# Editing a minibinder against CheX

The target is the chemotaxis protein CheX from a Bacillota bacterium.

Target sequence: MKAEFINPFASAVVMVFQKEFGMNVMRASLALQQGPLKGADVNTIIGVTGQLEGQVIYTFEERVALRIASALMGEPVEELNELAKSAVAELGNIITGNAAIGLSENGYNCILTPPTLLTGKELIVTTFTPVLNVPFTTDFGVVTAHVALREKS

Starting binder sequence: MPPFSDFRLVSAEPKVPNQEDGGRALFLVVLRARDERGEEWNVARFLQLRVDVTDAEAKRAAEAAVRAAQ

The predicted pose of the binder on its target:
């Protein structure tokens, strides 16, 4: 898994959190895992095709999702209702747009899907590559990017 | 990952067409399946499929992808 595939998604998280929340986030230790990804409370899934193929998933606990939604909506949000889910999905869409620009700048022309938000830990996302887990410490809690991409040959 | 059984299709939704493959799109396919312990899971995968794919074909393609990932 090349840094050229990972850095655009990691940089997108950092830039979007700064832009949307005025928040500096810190990337924590990377971890490579084999096999499929178990879901967290909230999972934002992005499909990738073109010169790269695979998936990128952003995961976080429900309380982190509620803090994100509260910040985006400008009022306290105490349950992950449809409006809160829509707000979190919009954050994912902004991250995806920034990541797509970064991939293009690195020479990878890809189509990225709009993010699909799936809730619940009873989720498995299958991959055909190892998954690089990129955790970020934020003021809301931990947000993790899971990158499972390969070059299309 | 332990093997899954009893696959049922939950959804197969096209997310972006892949214009260069002519009539194909990137689908998010979600299956419901049972693990060795009897616990049920939603098992999700993006797949390139024809825009006119049937539910049976989408289910079959997703099952094959899940088994290949093991």
């Amino acid at each position: 898994m090349k840094a050229e595939f990972i850095n655009p998604f990691a940089s997108a998280v950092v830039m979007v959190f700064q832009k949307e929340f005025g928040m500096n986030v810190m990337r924590a230790s990377l971890a490579l895992q084999q096999g499929p990804l178990k879901g967290a409370d909230v999972n934002t899934i992005i499909g990738v095709t073109g010169q790269l193929e695979g998936q990128v998933i952003y995961t976080f606990e429900e309380r982190v999702a509620l803090r994100i939604a509260s910040a985006l909506m400008g009022e306290p949000v105490e349950e992950l209702n449809e409006l809160a889910k829509s707000a979190v999905a919009e954050l994912g869409n902004i991250i995806t747009g920034n990541a797509a620009i970064g991939l293009s700048e690195n020479g990878y022309n890809c189509i990225l899907t709009p993010p699909t938000l799936l809730t619940g830990k009873e989720l498995i996302v299958t991959t055909f590559t190892p998954v690089l887990n990129v955790p970020f410490t934020t003021d809301f809690g931990v947000v993790t990017a899971h990158v499972a991409l390969r070059e299309k040959s | 990952m332990p093997p899954f059984s009893d696959f049922r299709l939950v959804s197969a939704e096209p997310k972006v067409p892949n214009q260069e493959d002519g009539g194909r799109a990137l689908f998010l396919v979600v299956l419901r399946a049972r693990d060795e312990r009897g616990e049920e899971w939603n098992v999700a995968r993006f797949l390139q499929l024809r825009v006119d794919v049937t539910d049976a074909e989408a289910k079959r393609a997703a099952e094959a992808a899940v088994r290949a990932a093991q």

Every structure and binding outcome here is a computational prediction, and none was measured in an experiment.

## p.Met1Tyr and p.Phe46Ser

What happens when the binder starts with tyrosine and has serine in place of Phe46 in its third strand?

Prediction: This variant is predicted to bind worse than the starting design, which remains the parent sequence. Tyr1 adds a contact with target Gly35 and a hydrogen bond to the Thr127 backbone. Phe46 covered target Ile45, Ile46, Gly47, Gln55 and Thr113, whereas serine reaches only Gln55. Losing the ring probably outweighs the gains.

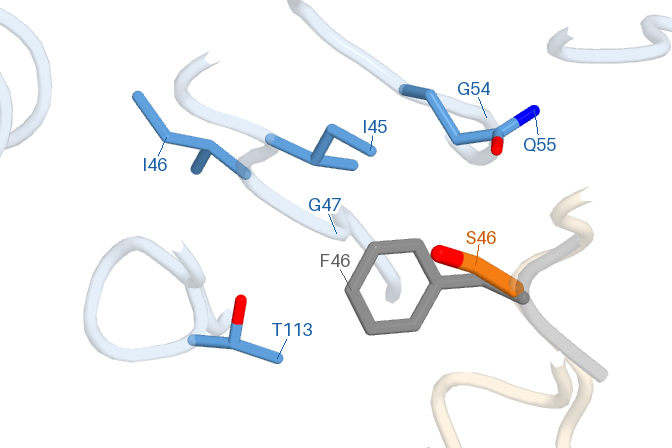
Binder edit p.Phe46Ser, old side chain gray and new orange, with target residues including Ile45, Gly47 and Gln55 in blue. Dashes in these pictures mark polar contacts in a single prediction; the text follows the consensus of the predictions, so the two can differ.

## p.Lys15Ala and p.Ala44Ser

How does the binder fare with alanine in its first strand and serine in its third?

Prediction: It is far inferior by the score. In the parent sequence, Lys15 touches target Thr113 and hydrogen-bonds to Thr116, while the Ala44 backbone pairs with target Ile124 and Thr126. The variant cannot be placed reliably on CheX, so its contacts are unknown and neither edit can be singled out.

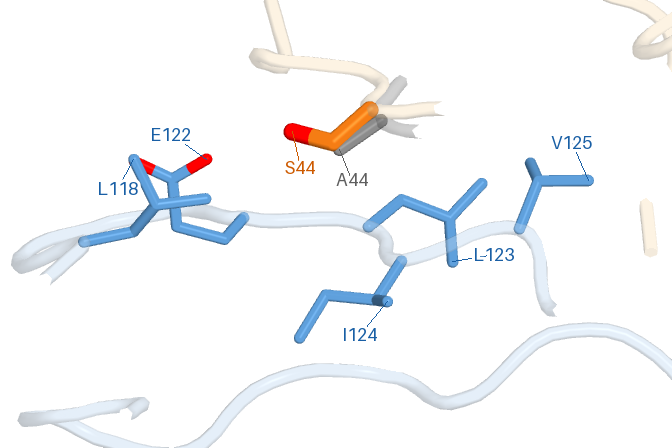
Binder edit p.Ala44Ser beside target Leu118 and Glu122 through Val125.

## p.Asn42Glu and p.Gln48Asp

What do two acidic side chains do in the third strand?

Prediction: The pair is predicted to bind far worse. Glu42 keeps the backbone bonds to target Glu122 and Ile124, but Asp48 loses glutamine's faint contacts with target Thr49 and Lys152. Binder Lys15 loses its hydrogen bond, and binder Arg32 its salt bridge to target Glu122. Repulsion between Glu42 and that glutamate may contribute.

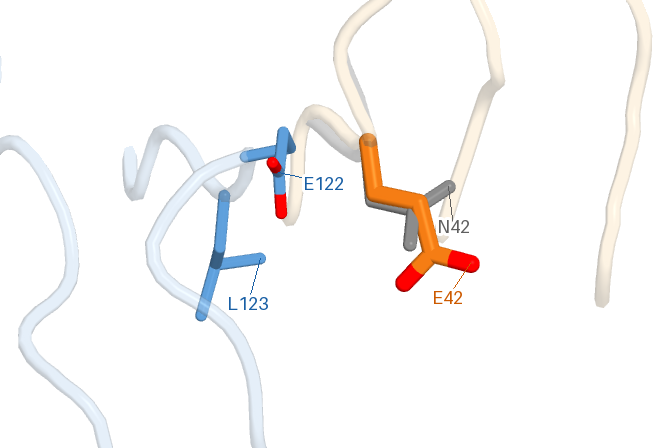
Binder edit p.Asn42Glu near target Glu122 and Leu123.

## p.Val43Pro and p.Phe46Asp

What if the same strand takes a proline and an aspartate?

Prediction: Binding is predicted to be far worse, and no dependable arrangement of the complex emerges. Val43 had rested against target Ile124, and Phe46 against the patch around target Gly47. Proline tends to disrupt strands and burying a charge is costly, so either edit could be responsible.

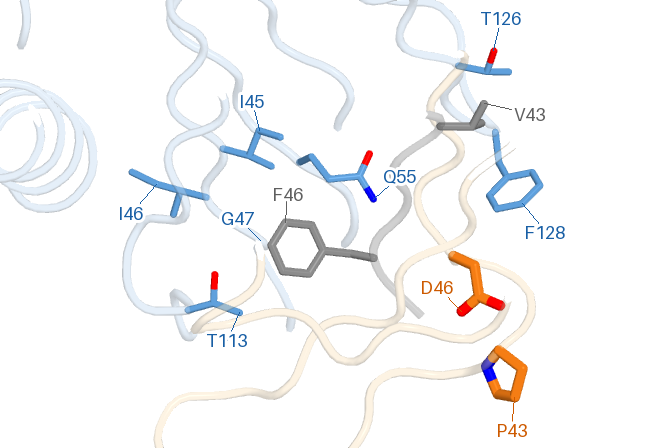
Binder edits p.Phe46Asp and p.Val43Pro with target Ile45, Gly47, Gln55 and Thr126.

## p.Ala44Trp and p.Arg45Leu

How do two bulky hydrophobic residues behave mid-strand?

Prediction: The variant is about level with the parent sequence and is not kept. Trp44 reaches target Thr116, Leu118 and Glu122, and its backbone pairing shifts from target Ile124 and Thr126 to Leu123 and Val125. Leu45 only grazes target Val125, where arginine met Phe128. Polar links from binder Lys15, Arg32 and Asn42 are lost, perhaps cancelling the added packing.

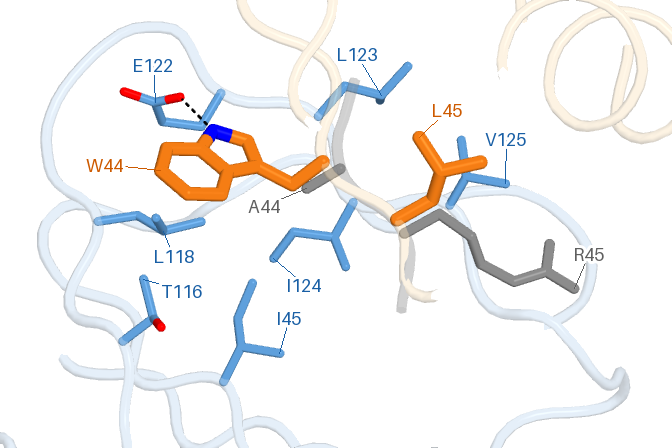
Binder edits p.Ala44Trp and p.Arg45Leu with target Thr116, Leu118, Glu122 and Val125.

## p.Phe4Leu and p.Trp41Tyr

What comes of shrinking two aromatic residues, in the opening loop and the third strand?

Prediction: This variant is predicted to bind better and becomes the parent sequence. Leu4 settles against target Ile124, which phenylalanine only brushed. Tyr41 keeps tryptophan's contacts with target Glu122 and Ile124 but leaves Lys38. Binder Gln19 now meets target Ile111, while the Arg32 salt bridge disappears. A closer fit around Ile124 may help, though the credit cannot be divided.

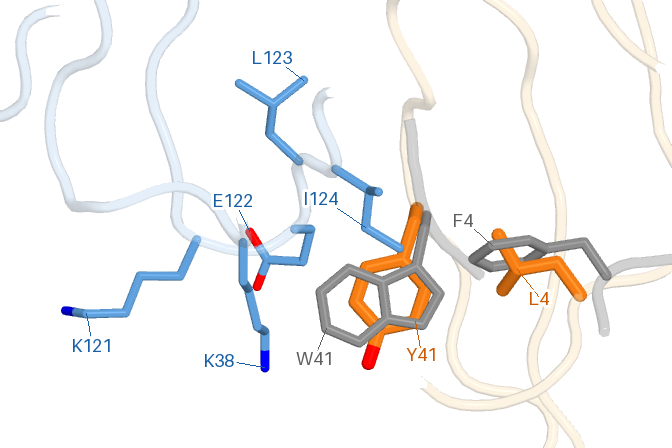
Binder edits p.Trp41Tyr and p.Phe4Leu near target Lys38, Glu122 and Ile124.

## p.Lys15Gln and p.Ala44Tyr

What is the effect of an uncharged residue at binder position 15 and a ring at 44?

Prediction: The result is inferior by the score. Gln15 still touches target Thr113. Tyr44 retains the backbone pairing and adds contacts with target Leu118, Leu123 and Val125. However, binder Leu28 leaves target Thr116, and binder Arg45 loses a hydrogen bond to target Thr126. Accommodating the ring may displace its neighbours.

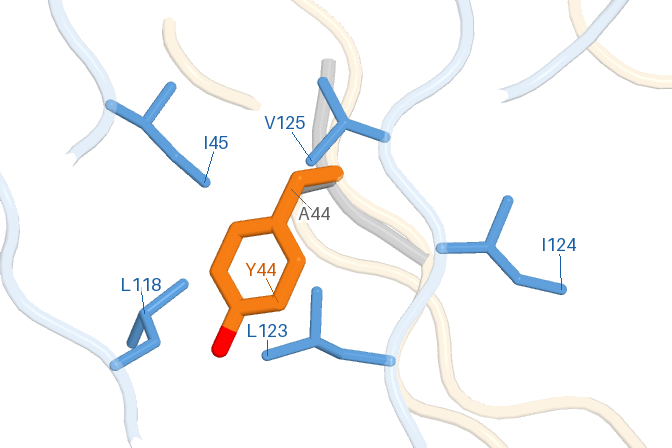
Binder edit p.Ala44Tyr beside target Leu118, Leu123 and Val125.

## p.Glu39Arg and p.Arg45Gln

What if the third strand gains an arginine in one place and gives one up in another?

Prediction: The variant is superior by the score, and both edits carry forward. Binder position 39 has no lasting target contact before or after. Gln45 keeps arginine's hydrogen bond to target Thr126 without its packing against Thr126 and Phe128. These contacts do not explain the gain.

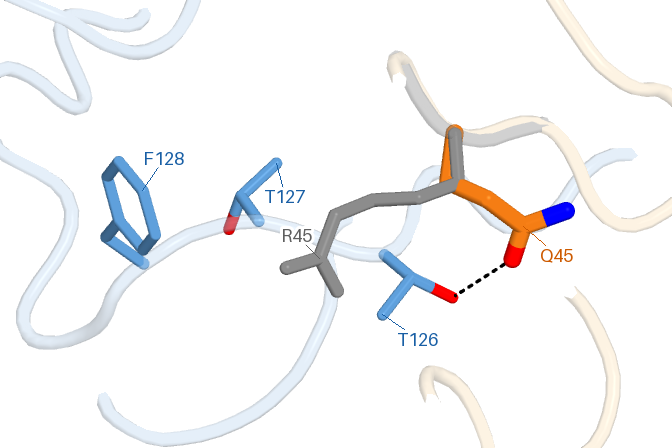
Binder edit p.Arg45Gln with target Thr126, Thr127 and Phe128.

## p.Phe46Asn and p.Gln48Asn

How does the third strand respond to a pair of asparagines?

Prediction: The binder is predicted to bind worse. Asn46 hydrogen-bonds to target Gln55 but gives up the ring's broad footprint. Asn48 loses the hydrogen bond that glutamine makes to target Thr49 in the parent sequence, perhaps because it is shorter. A new contact between binder Leu26 and target Thr113 apparently does not compensate.

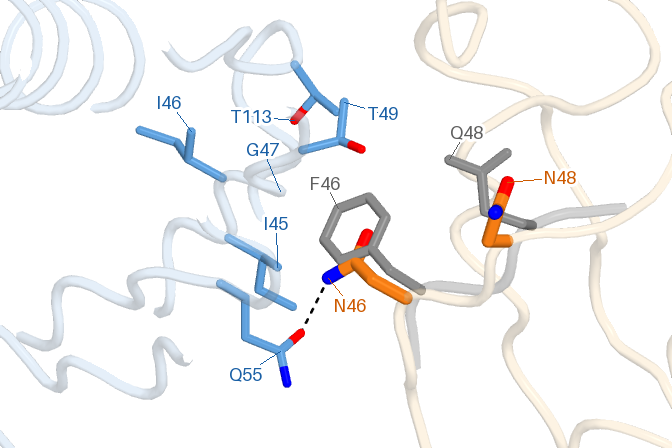
Binder edits p.Phe46Asn and p.Gln48Asn with target Gly47, Thr49 and Gln55.

## p.Pro2Gly and p.Leu4Glu

What does a more flexible, more acidic opening loop do?

Prediction: By the score, it is inferior to the parent sequence. Binder position 2 makes no stable contact either way. Glu4 loses leucine's now light touch on target Ile124, and binder Met1 comes away from target Pro36. The edits may loosen the loop that positions Met1.

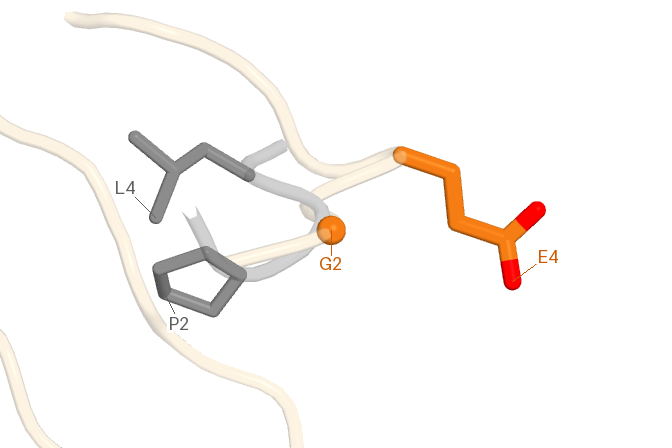
Binder edits p.Leu4Glu and p.Pro2Gly, with the old binder overlaid on the new pose and no target residue close enough to draw.

## p.Gly22Pro

What happens when proline replaces a glycine in the loop between the first two strands?

Prediction: This single edit is predicted to bind better and joins the parent sequence. Neither residue holds a contact with CheX, so the interface offers no direct explanation. Proline restricts backbone motion and might steady the loop carrying binder Gln19.

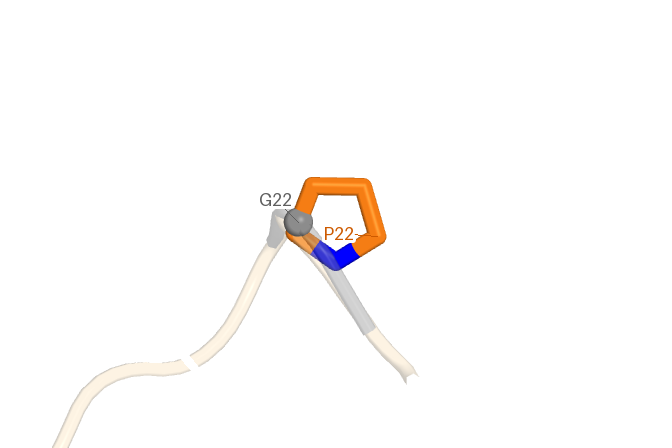
Binder edit p.Gly22Pro, with no target residue near enough to show.

## p.Ala69Arg

What does a long, charged side chain do at the end of the binder's helix?

Prediction: Predicted binding is essentially unchanged, and alanine stays. Where alanine skimmed target Thr126 and Thr127, arginine lies against the former and hydrogen-bonds to the latter's backbone. Binder Leu26 loses contact with target Thr49, possibly offsetting this.

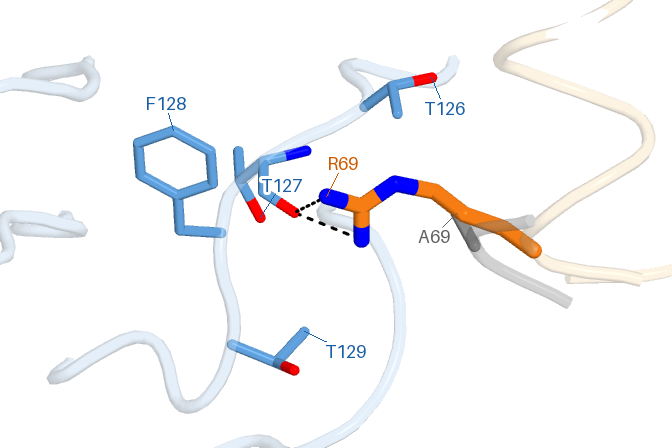
Binder edit p.Ala69Arg beside target Thr126 through Thr129.

## p.Leu4Val and p.Gln45Lys

How do a shorter loop residue and a positive charge at binder position 45 combine?

Prediction: Together they are predicted to bind worse. Val4, like leucine, hardly reaches target Ile124. Lys45 touches target Thr126 but lacks glutamine's hydrogen bond, and binder Phe46 loses contact with target Thr113. Those losses may matter more than the contact binder Leu26 gains with target Gly47.

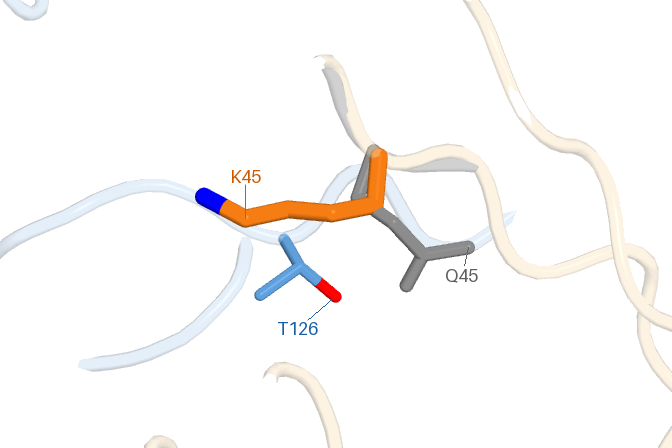
Binder edit p.Gln45Lys next to target Thr126.

## p.Leu28Phe and p.Ala69Leu

What follows from larger hydrophobic residues in the second strand and the helix?

Prediction: The variant is comparable by the score, so the parent sequence stands. Phe28 extends leucine's contact with target Thr116 to Ile45 and Leu118, and Leu69 sits more fully against target Thr126. Binder Lys15 loses its hydrogen bond to target Thr116, which may balance the extra packing.

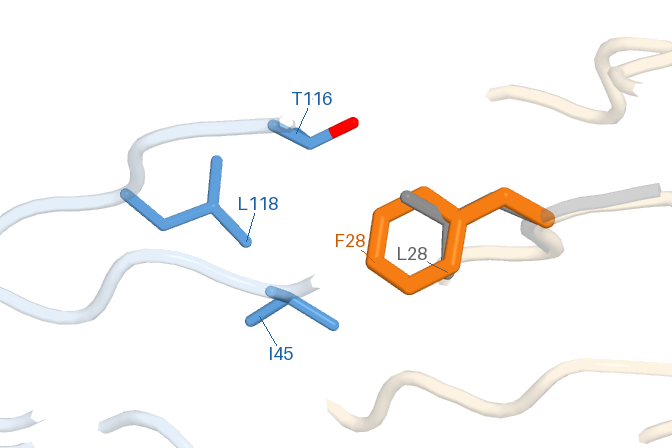
Binder edit p.Leu28Phe among target Ile45, Thr116 and Leu118.

## p.Val16Leu and p.Tyr41Lys

What if the first strand gains a leucine while the third trades a ring for lysine?

Prediction: The variant is predicted to bind about as well, and neither edit is kept. Leu16 adds target Thr49 to valine's contacts with Ile111 and Thr113. Lys41 still lies along target Glu122 and Ile124, suggesting that a ring is optional there. Binder Asn42 gains a contact with target Leu123, while binder Gln45 loses its hydrogen bond.

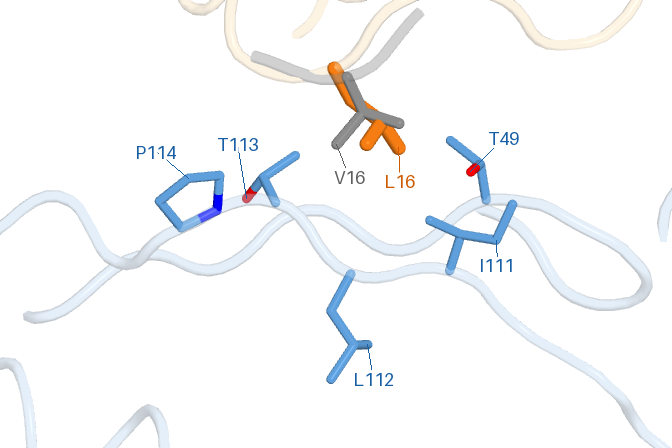
Binder edit p.Val16Leu with target Thr49, Ile111 and Thr113.

## p.Val43Ala and p.Val66Ile

What results from shrinking a strand valine and enlarging a helix valine?

Prediction: This pair is inferior by the score. Ala43 scarcely reaches target Ile124, which valine sat against, while binder position 66 only brushes target Thr126 either way. Although binder Leu26 gains target Gly47, thinner cover over Ile124 is a plausible cause.

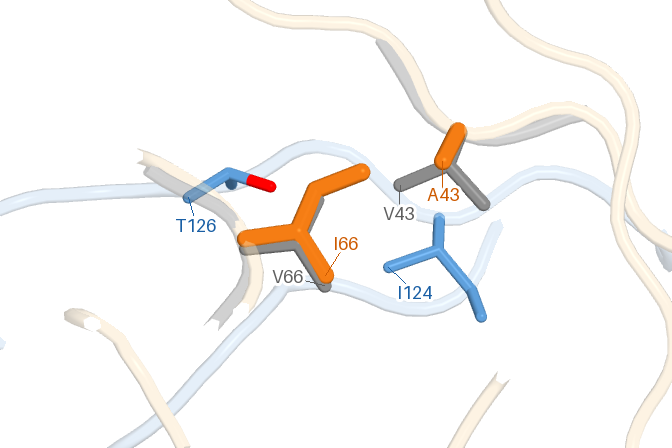
Binder edits p.Val43Ala and p.Val66Ile with target Ile124 and Thr126.

## p.Asn42Met and p.Phe46Asn

What if binder position 42 turns hydrophobic while 46 turns polar?

Prediction: The variant is predicted to bind far worse. Met42 preserves the backbone pairing and adds a contact with target Leu118. Asn46 again trades the ring's packing for a hydrogen bond to target Gln55. That probably hurts, but the contacts do not explain why the drop exceeds that of the earlier Asn46 variant.

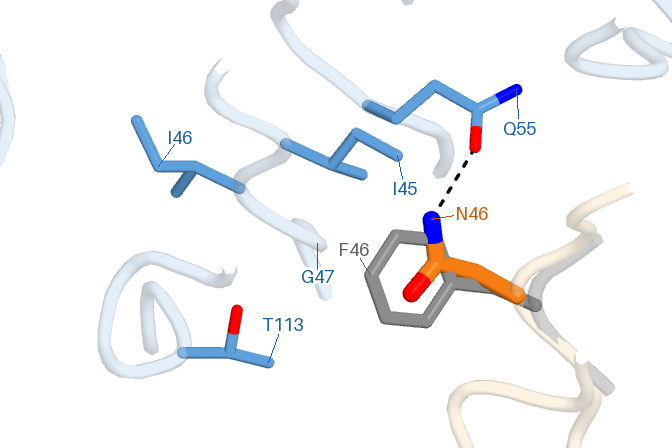
Binder edit p.Phe46Asn with target Ile45, Gly47, Gln55 and Thr113.

## p.Phe46Gln

How does glutamine fare at binder position 46, with nothing else changed?

Prediction: It is predicted to bind worse, so phenylalanine stays. Gln46 touches target Gln55 and hydrogen-bonds to the Gly54 backbone, but abandons target Ile45, Ile46, Gly47 and Thr113. This isolated edit is the clearest sign that the largely nonpolar patch prefers a broad hydrophobic partner.

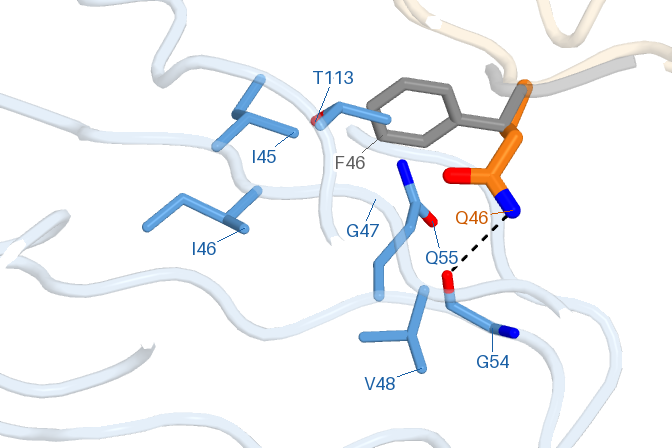
Binder edit p.Phe46Gln with target Ile45, Gly47, Gly54 and Gln55.

## The final design and what CheX wants

The best design carries p.Phe4Leu, p.Gly22Pro, p.Glu39Arg, p.Trp41Tyr and p.Arg45Gln. It is predicted to bind far better than the start, and its interface is modelled with confidence.

Final binder sequence: MPPLSDFRLVSAEPKVPNQEDPGRALFLVVLRARDERGREYNVAQFLQLRVDVTDAEAKRAAEAAVRAAQ

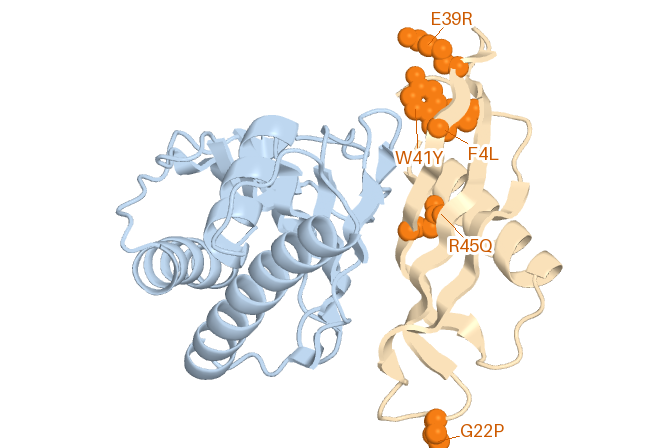
The final complex, with the target pale blue, the binder pale orange and side chains that differ from the start as orange spheres.

The predictions favor a binder that pairs a strand with CheX, through backbone hydrogen bonds from binder positions 42 and 44 to target Glu122, Ile124 and Thr126. Alanine suffices at 44, where variants with large rings bring no gain. Binder Phe46 covers the patch around target Gly47, and every variant with a polar replacement is inferior.

Around target Ile124, the favored binder has valine at 43 and a long or aromatic side chain at 41, with Met1 also reaching target Pro36. Binder Gln45 and Lys15 supply hydrogen bonds to target Thr126 and Thr116. Medium-sized hydrophobic residues at binder positions 16, 26 and 28 cover target Ile111, Thr113, Thr49 and Thr116. Proline is favored at binder position 22, away from direct contact.

The predictions argue against polar residues at binder position 46. More tentatively, since the edits came in pairs, they disfavor proline or alanine at 43 and acidic residues at 4, 42 and 48. Added contacts often come with losses elsewhere, so the predictions favor preserving the strand pairing and its hydrophobic cover over adding bulk.